# Binding a helical surface on a putative transcriptional regulator

The binder covered a largely helical surface of its target, a putative transcriptional regulator, where aromatic rings and leucines formed a hydrophobic patch bordered by charged side chains. All structures and effects on binding described here were predicted by computer, and none was measured in a laboratory.

Target sequence: MKDIFKALNDDTRREILELLKKEDLTAGEIADNFRISKPSISHHLDILQRADLISGEKKGQFIHYSINTTILDDVFTWLLTLKK

Starting minibinder, 93 residues: HIYSDKELERALEYIRRNAFKALKELLEKERIRPVEFSERMLRMIDGGARWFAKKFLEFLRRKKISISKEELYIALFYLRYYYMEAFKEDEDQ

This is the structural model for those sequences.
Amino acid sequence: MKDIFKALNDDTRREILELLKKEDLTAGEIADNFRISKPSISHHLDILQRADLISGEKKGQFIHYSINTTILDDVFTWLLTLKK
Amino acid sequence: HIYSDKELERALEYIRRNAFKALKELLEKERIRPVEFSERMLRMIDGGARWFAKKFLEFLRRKKISISKEELYIALFYLRYYYMEAFKEDEDQ
């Protein structure tokens, strides 16, 4: 859970997740949406993947990333249990 | 009741302005110790908390879950609290 909060405490990483909600994308496609280098995008993707917020699948020549909504749903379900 | 984005931003602003009082009341009730963070860390957590709050609202709408205003404030308070704890542990390392 701490890895999830740490991974989401960055504006770029939250925007990456918003893009992936719309469709699965390659690192290059994600980088095209930001004014930062592809190595910087790869760093952000590694952080998100280590937190299990995204998954990578090799499709042909490139890795396609997809959002993992199960993790967020589990956090939100847990938050509902914290009410009185 | 299903909350709009505007109502959510109002709830987050309320929590931010009333953090110490709300935190003390909830932590005493839930027996969670309070933590203090630098102003920089709090600003970063507030950004993430807003994003999480929007995703939480989307989750409630998608699952058709209705919650009270009080339940919303409690959930947002715990979300912010756990952000604070995550950053505290990283800085101590």

The binder's second helix laid Trp51, Phe52, Phe56 and Phe59 across a patch that included target Phe5, Leu8, Phe76 and Leu80. Alongside them, binder Lys55, Glu58 and Arg62 formed salt bridges with target Glu18, Lys21 and Asp73. The third helix reached residues near both ends of the target chain. Each trial altered the parent, meaning the best design up to that point.

## The third helix and the rim at target Asp73

Trial 1 put lysine in place of Ile74 and glutamine in place of Tyr82. Variant and parent were predicted to bind about equally, so the parent stayed. Position 74 only grazed the target's C-terminal end with either side chain. Gln82 kept the tyrosine's contact with target Phe5 but lost target Trp78, which binder Tyr78 picked up, perhaps in compensation.

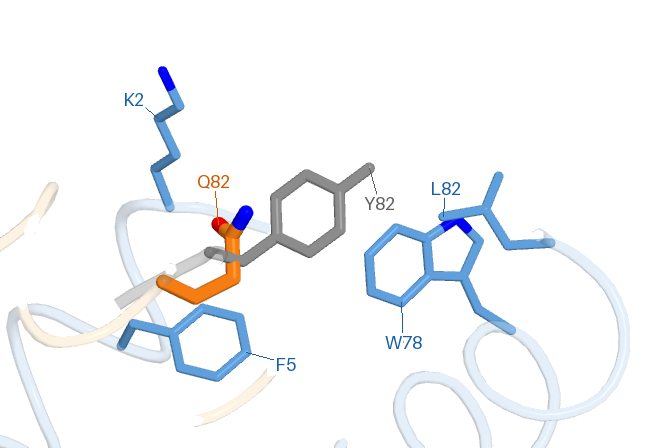
Glutamine (orange) in place of Tyr82 (gray), with target Lys2, Phe5, Trp78 and Leu82 in blue. Only one of the repeated predictions is pictured each time, with dashes for its possible hydrogen bonds; the text goes by what most predictions agree on, which may be fewer bonds.

Trial 2 put glutamate in place of both Phe59 and Ile74, and phenylalanine in place of both Tyr78 and Tyr83. By prediction, these substitutions rendered the binder less potent. In the parent, Phe59 lay against target Asp73 and Phe76, Tyr78 against target Leu82, and Tyr83 against target Phe5, Leu8 and Asn9. The variant could not be placed reliably, so repulsion between Glu59 and target Asp73 remained just one possible cause.

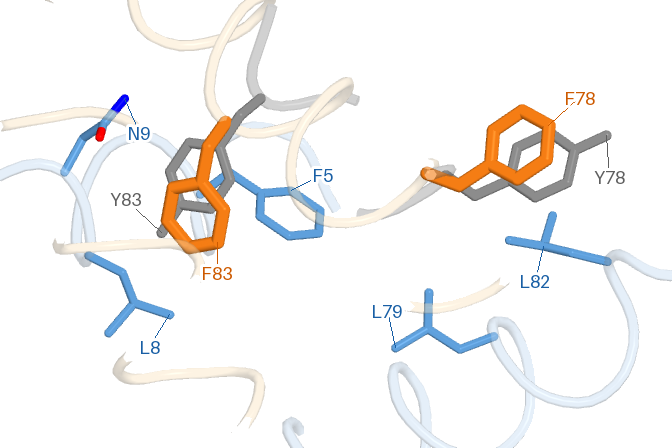
Phenylalanine in place of Tyr83 and Tyr78, with target Phe5, Leu8, Asn9, Leu79 and Leu82.

In trial 3, with tyrosine in place of Arg62 and isoleucine in place of Ala86, predicted recognition of the target was poorer. The new contacts were uncertain. Tyrosine could not have kept the arginine's salt bridge to target Asp73, and a branched isoleucine may have crowded target Lys2 and Phe5, which alanine had only brushed.

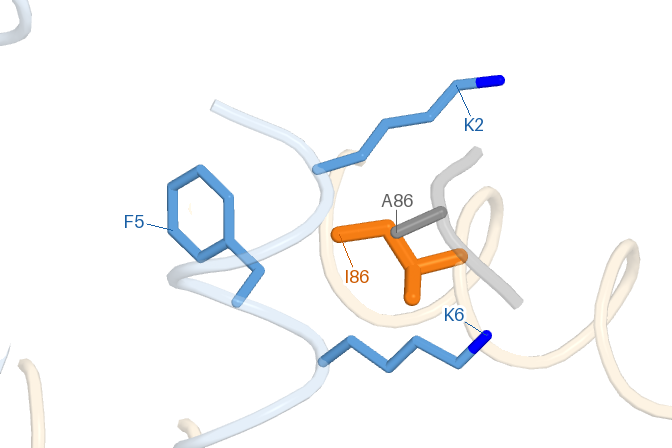
Isoleucine in place of Ala86, with target Lys2, Phe5 and Lys6.

Trial 4 evaluated proline in place of Ala86 alone, and the result was a looser predicted binder than the parent. No dependable complex emerged. Alanine had little contact to lose, so the likelier cause lay in the backbone: proline, lacking an amide hydrogen, may have distorted the third helix.

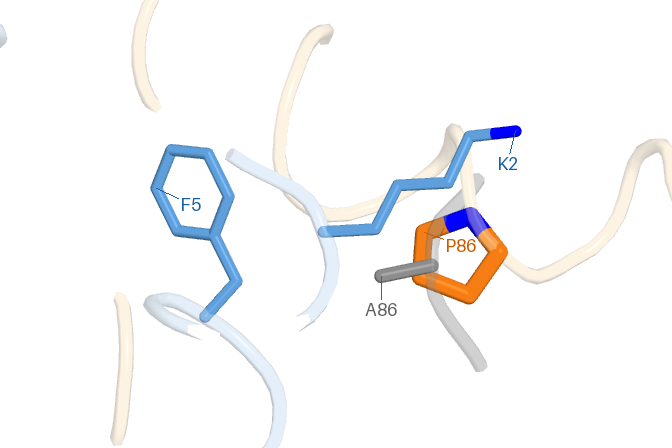
Proline in place of Ala86, laid onto the parent's pose, with target Lys2 and Phe5.

## The second helix and the hydrophobic patch

Trial 5 put alanine in place of Gly47. Set against the parent, the variant was predicted to bind tighter, and it became the new parent. Like glycine, alanine merely skimmed target Arg14. Elsewhere, binder Phe59 reached target Leu80 and binder Tyr83 hydrogen-bonded to target Arg14, while binder Phe52 left target Leu72. The benefit plausibly came from alanine's greater preference for a helix.

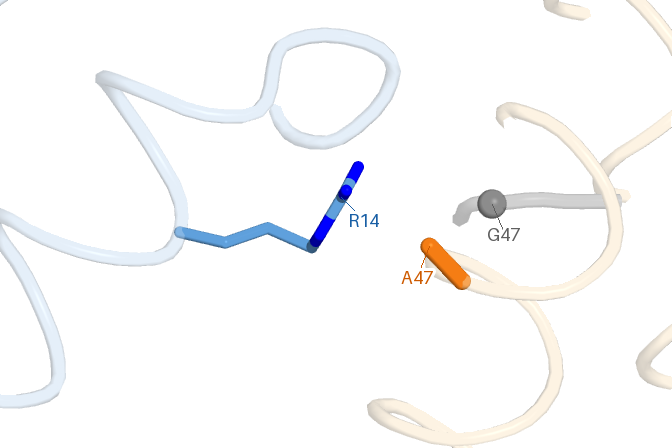
Alanine in place of Gly47, with target Arg14.

Trial 6 put isoleucine in place of Ala47, methionine in place of Phe56, glutamate in place of Arg62 and tyrosine in place of Phe77. Together they were expected to make binding less potent. Glu62 lost the salt bridge to target Asp73. Met56 held target Phe76 but released target Leu80, as did binder Phe59 and Ile65, although binder Ile67 gained that contact. Positions 47 and 77 made little or no contact, so the lost bridge and thinner hydrophobic cover were the likelier causes.

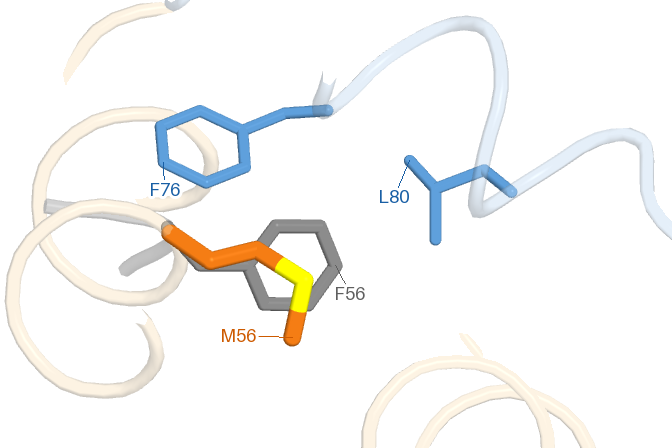
Methionine in place of Phe56, with target Phe76 and Leu80.

In trial 7, with aspartate in place of Phe59 and lysine in place of Arg62, computed recognition was far poorer. The variant had no trustworthy placement. Phe59 had covered target Asp73, Phe76 and Leu80, and a short acid there probably removed hydrophobic surface while repelling that aspartate. Lysine preserved the charge at 62, but its share could not be separated.

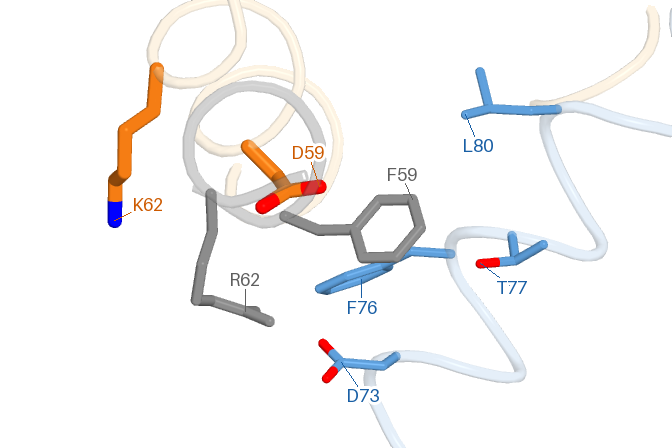
Aspartate in place of Phe59 and lysine in place of Arg62, with target Asp73, Phe76, Thr77 and Leu80.

Under evaluation in trial 8 were tryptophan in place of Phe52 and threonine in place of Leu60, giving a binder modelled as about as tight as the parent, which was retained. The larger ring added target Ile4, Leu72 and Phe76 to existing contacts with Phe5 and Leu8, while Thr60 lost target Leu80. Gain and loss may have cancelled.

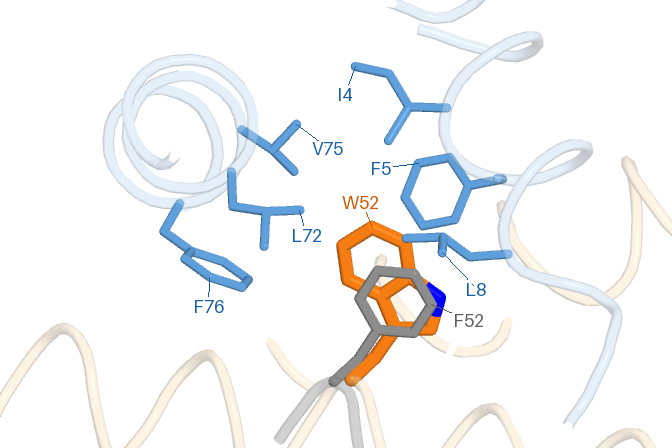
Tryptophan in place of Phe52, with target Ile4, Phe5, Leu8, Leu72, Val75 and Phe76.

Trial 9 put tyrosine in place of Lys55, alanine in place of Phe56, serine in place of Ala75 and arginine in place of Tyr82. Compared with the parent, the variant was predicted to bind far more weakly. Its position on the target was unresolved. Removing the ring that covered target Phe76 and Leu80 was a plausible cause, though the set also removed the salt-bridge partner of target Glu18 and put charge where Tyr82 had met target Phe5 and Trp78.

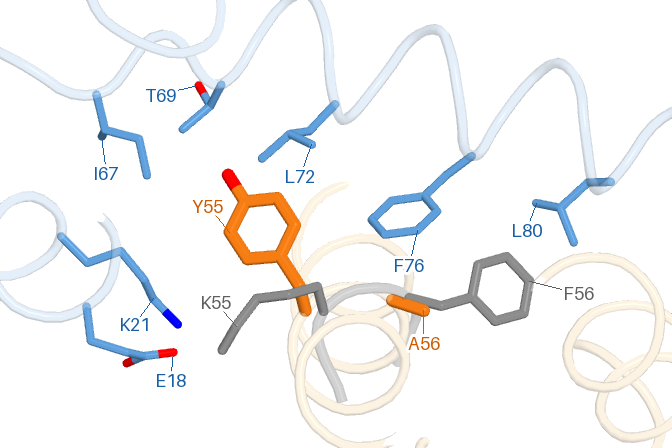
Tyrosine in place of Lys55 and alanine in place of Phe56, with target Glu18, Lys21, Ile67, Thr69, Leu72, Phe76 and Leu80.

## Along the target's C-terminal helix

Trial 10 put lysine in place of Tyr78 and valine in place of Phe87. The pair was predicted to render the binder more potent, and both were carried forward. Tyr78 had rested on target Leu82. Lys78 instead lay along target Trp78 and Leu79 and hydrogen-bonded to the target's Thr81 and the backbone of its Trp78, Thr81 and Lys83. An ammonium group probably suited the carbonyls exposed at this helix end, although Val87, which drew back from target Asn9, may also have contributed.

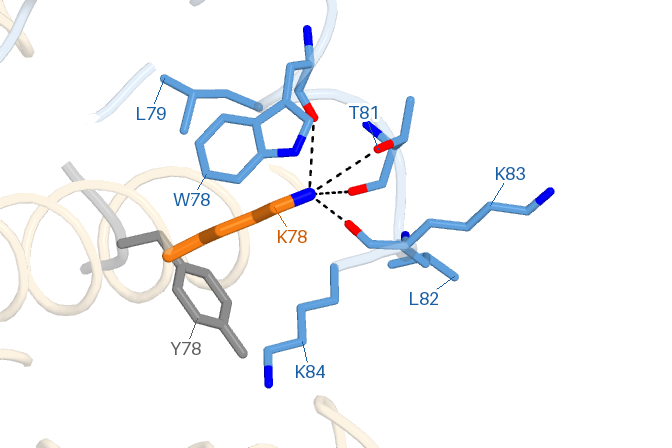
Lysine in place of Tyr78, with target Trp78, Leu79, Thr81, Leu82, Lys83 and Lys84.

In trial 11, with tyrosine in place of Phe56 and aspartate in place of Glu89, predicted recognition was intact, and the parent stayed. Tyr56 covered the same target Phe76, Leu79 and Leu80. The shorter Asp89 lost some packing against target Lys2 but kept the salt bridge, so both apparently preserved the chemistry that mattered.

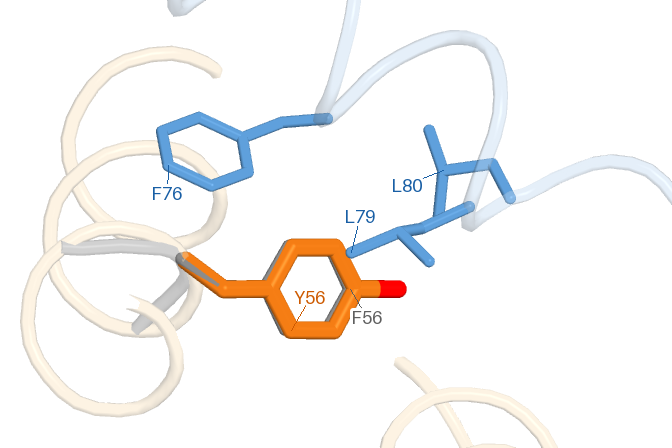
Tyrosine in place of Phe56, with target Phe76, Leu79 and Leu80.

Trial 12 examined glutamine in place of Glu30, tyrosine in place of both Met44 and Val87, and tryptophan in place of binder Leu79, yielding a far looser predicted binder. Gln30 and Tyr44 made no lasting contact, and Tyr87 leaned on target Asn9. Trp79 met target Phe5 and Leu79 as before, but binder Phe52 lost target Ile4 and Phe5, and binder Lys78 lost its hydrogen bond to target Trp78. The bulky indole may have displaced its neighbours, though it was not tested alone.

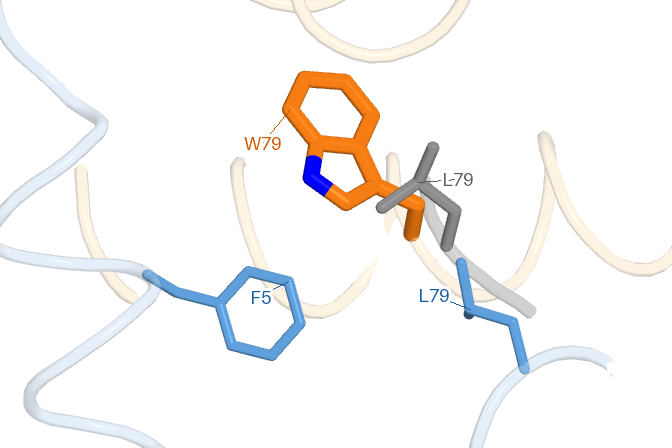
Tryptophan in place of binder Leu79, with target Phe5 and Leu79.

Trial 13 put histidine in place of Lys63. Variant and parent were computed to bind about the same, and lysine was kept. Either residue scarcely reached target Asp73, suggesting that this position lay too far out to matter much.

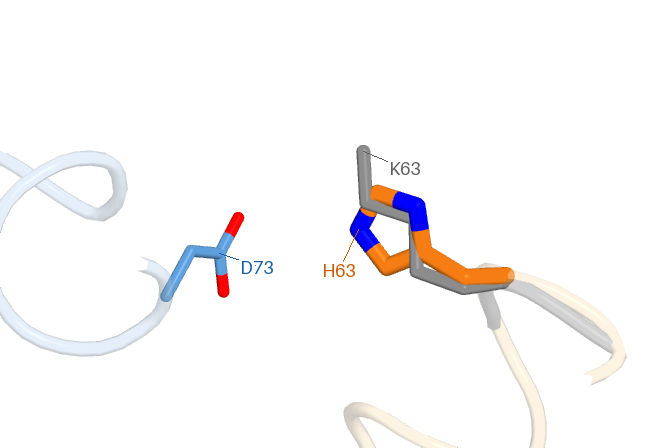
Histidine in place of Lys63, with target Asp73.

Trial 14 put glutamate in place of Lys78 and alanine in place of Val87, which was predicted to leave the binder far less potent. Position 87 stayed marginal to target Asn9. Glu78 touched target Leu82 but lost the lysine's hydrogen bonds. A carboxylate could not donate to backbone carbonyls and was probably repelled by the partial negative charge at the helix end.

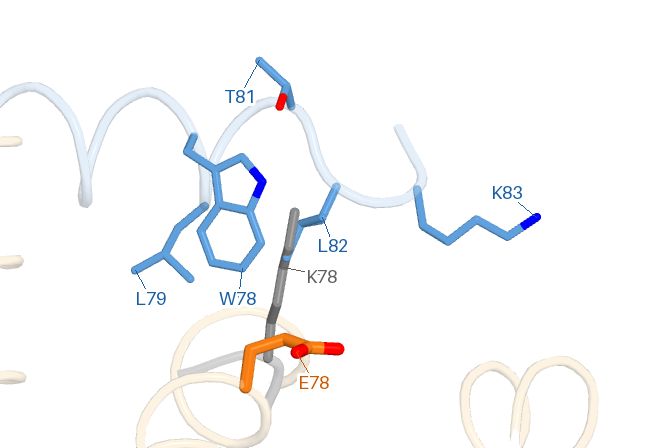
Glutamate in place of Lys78, with target Trp78, Leu79, Thr81, Leu82 and Lys83.

## Around target Leu8 and Phe76

Trial 15 put glycine in place of Ile32, leucine in place of Gly48, tyrosine in place of Lys78 and serine in place of Tyr83. Predicted recognition was far better, and this variant became the parent. Where Gly48 had hardly reached the target, Leu48 settled against target Leu8 and Asn9. Ser83 gave up the tyrosine's hold on target Asn9 and only grazed target Phe5, perhaps making room for the leucine. Tyr78 returned to target Leu82, forfeiting the lysine's hydrogen bonds, and loop position 32 stayed out of contact. The leucine's new packing was a reasonable explanation, but no variant isolated it.

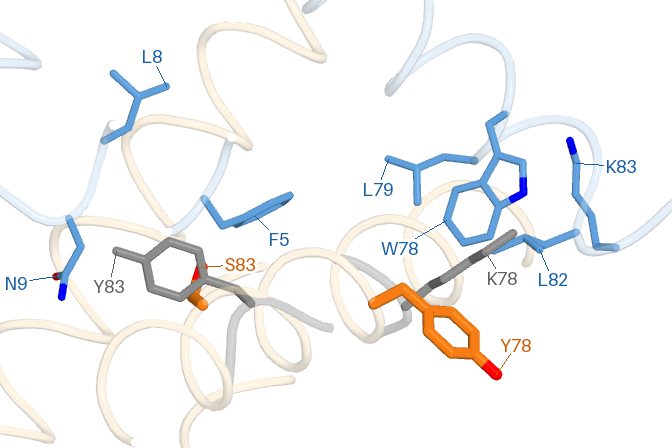
Tyrosine in place of Lys78 and serine in place of Tyr83, with target Phe5, Leu8, Asn9, Trp78, Leu79, Leu82 and Lys83.

Trial 16 evaluated tryptophan in place of both Lys55 and Phe56. The result was modelled as about as tight a binder as the parent and was not adopted. Trp55 exchanged the salt bridge to target Glu18 for a hydrogen bond and broad packing that included target Leu17, Ile67 and Leu72. Trp56 traded target Leu80 for Leu79 and hydrogen-bonded to the backbone of target Phe76. Binder Trp51 and Phe52 both lost target Leu72, possibly offsetting the gains.

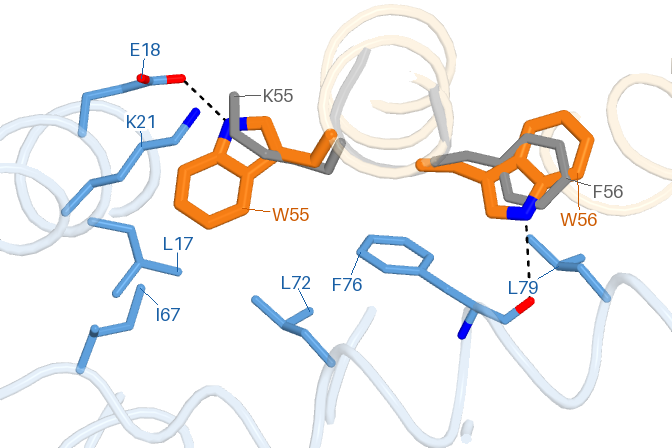
Tryptophan in place of Lys55 and Phe56, with target Leu17, Glu18, Lys21, Ile67, Leu72, Phe76 and Leu79.

Trial 17 put leucine in place of Phe52. Against the parent, predicted binding was about the same, and phenylalanine stayed. Leucine kept target Phe5 but lost target Ile4, Leu8, Leu72 and Phe76. Binder Leu79 reached target Phe76 and binder Glu85 paired with target Lys2, yet the contacts did not fully explain this tolerance.

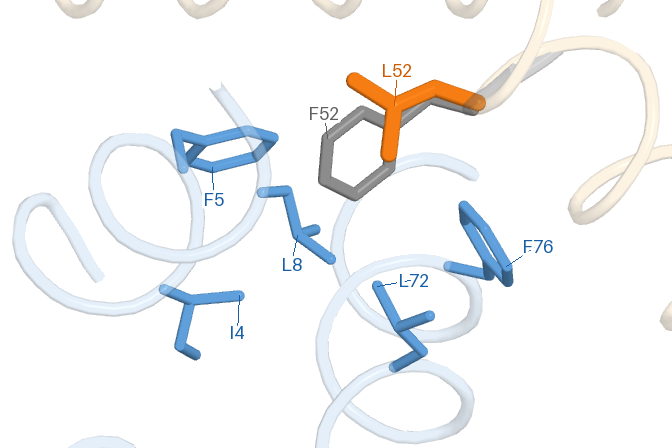
Leucine in place of Phe52, with target Ile4, Phe5, Leu8, Leu72 and Phe76.

## The whole interface

The best design was that of trial 15, with a confidently modelled interface and far better predicted binding than the start. It differed from the start by Gly32, Ala47, Leu48, Ser83 and Val87.

Final sequence: HIYSDKELERALEYIRRNAFKALKELLEKERGRPVEFSERMLRMIDALARWFAKKFLEFLRRKKISISKEELYIALFYLRYYSMEAVKEDEDQ

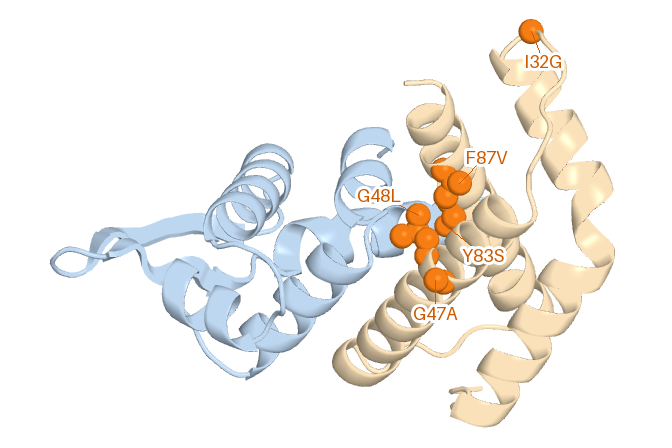
The final complex, with the target pale blue, the binder pale orange and side chains that differ from the start as orange spheres.

The predictions favored a hydrophobic stripe along the binder's second helix, with Leu48, Trp51, Phe52, Phe56 and Phe59 covering target Phe5, Leu8, Phe76 and Leu80. Position 52 accepted leucine or tryptophan, and 56 accepted other aromatic rings, but variants with these larger rings brought no predicted gain. Alanine was preferred to glycine at 47, and leucine at 48 was favored in a design with a small serine at 83.

Around the stripe, the favored designs matched the target's charges: binder Arg62 faced target Asp73, binder Glu58 faced target Lys21, and an acid at 89 faced target Lys2. Lysine or tryptophan at 55 could engage target Glu18, and position 78 could either pack with tyrosine or donate hydrogen bonds with lysine. The predictions disfavored proline at 86. With less certainty, because these substitutions came in combination with others, they also argued against acids at binder positions 59, 62 and 78, loss of the ring at 56, and tryptophan at 79.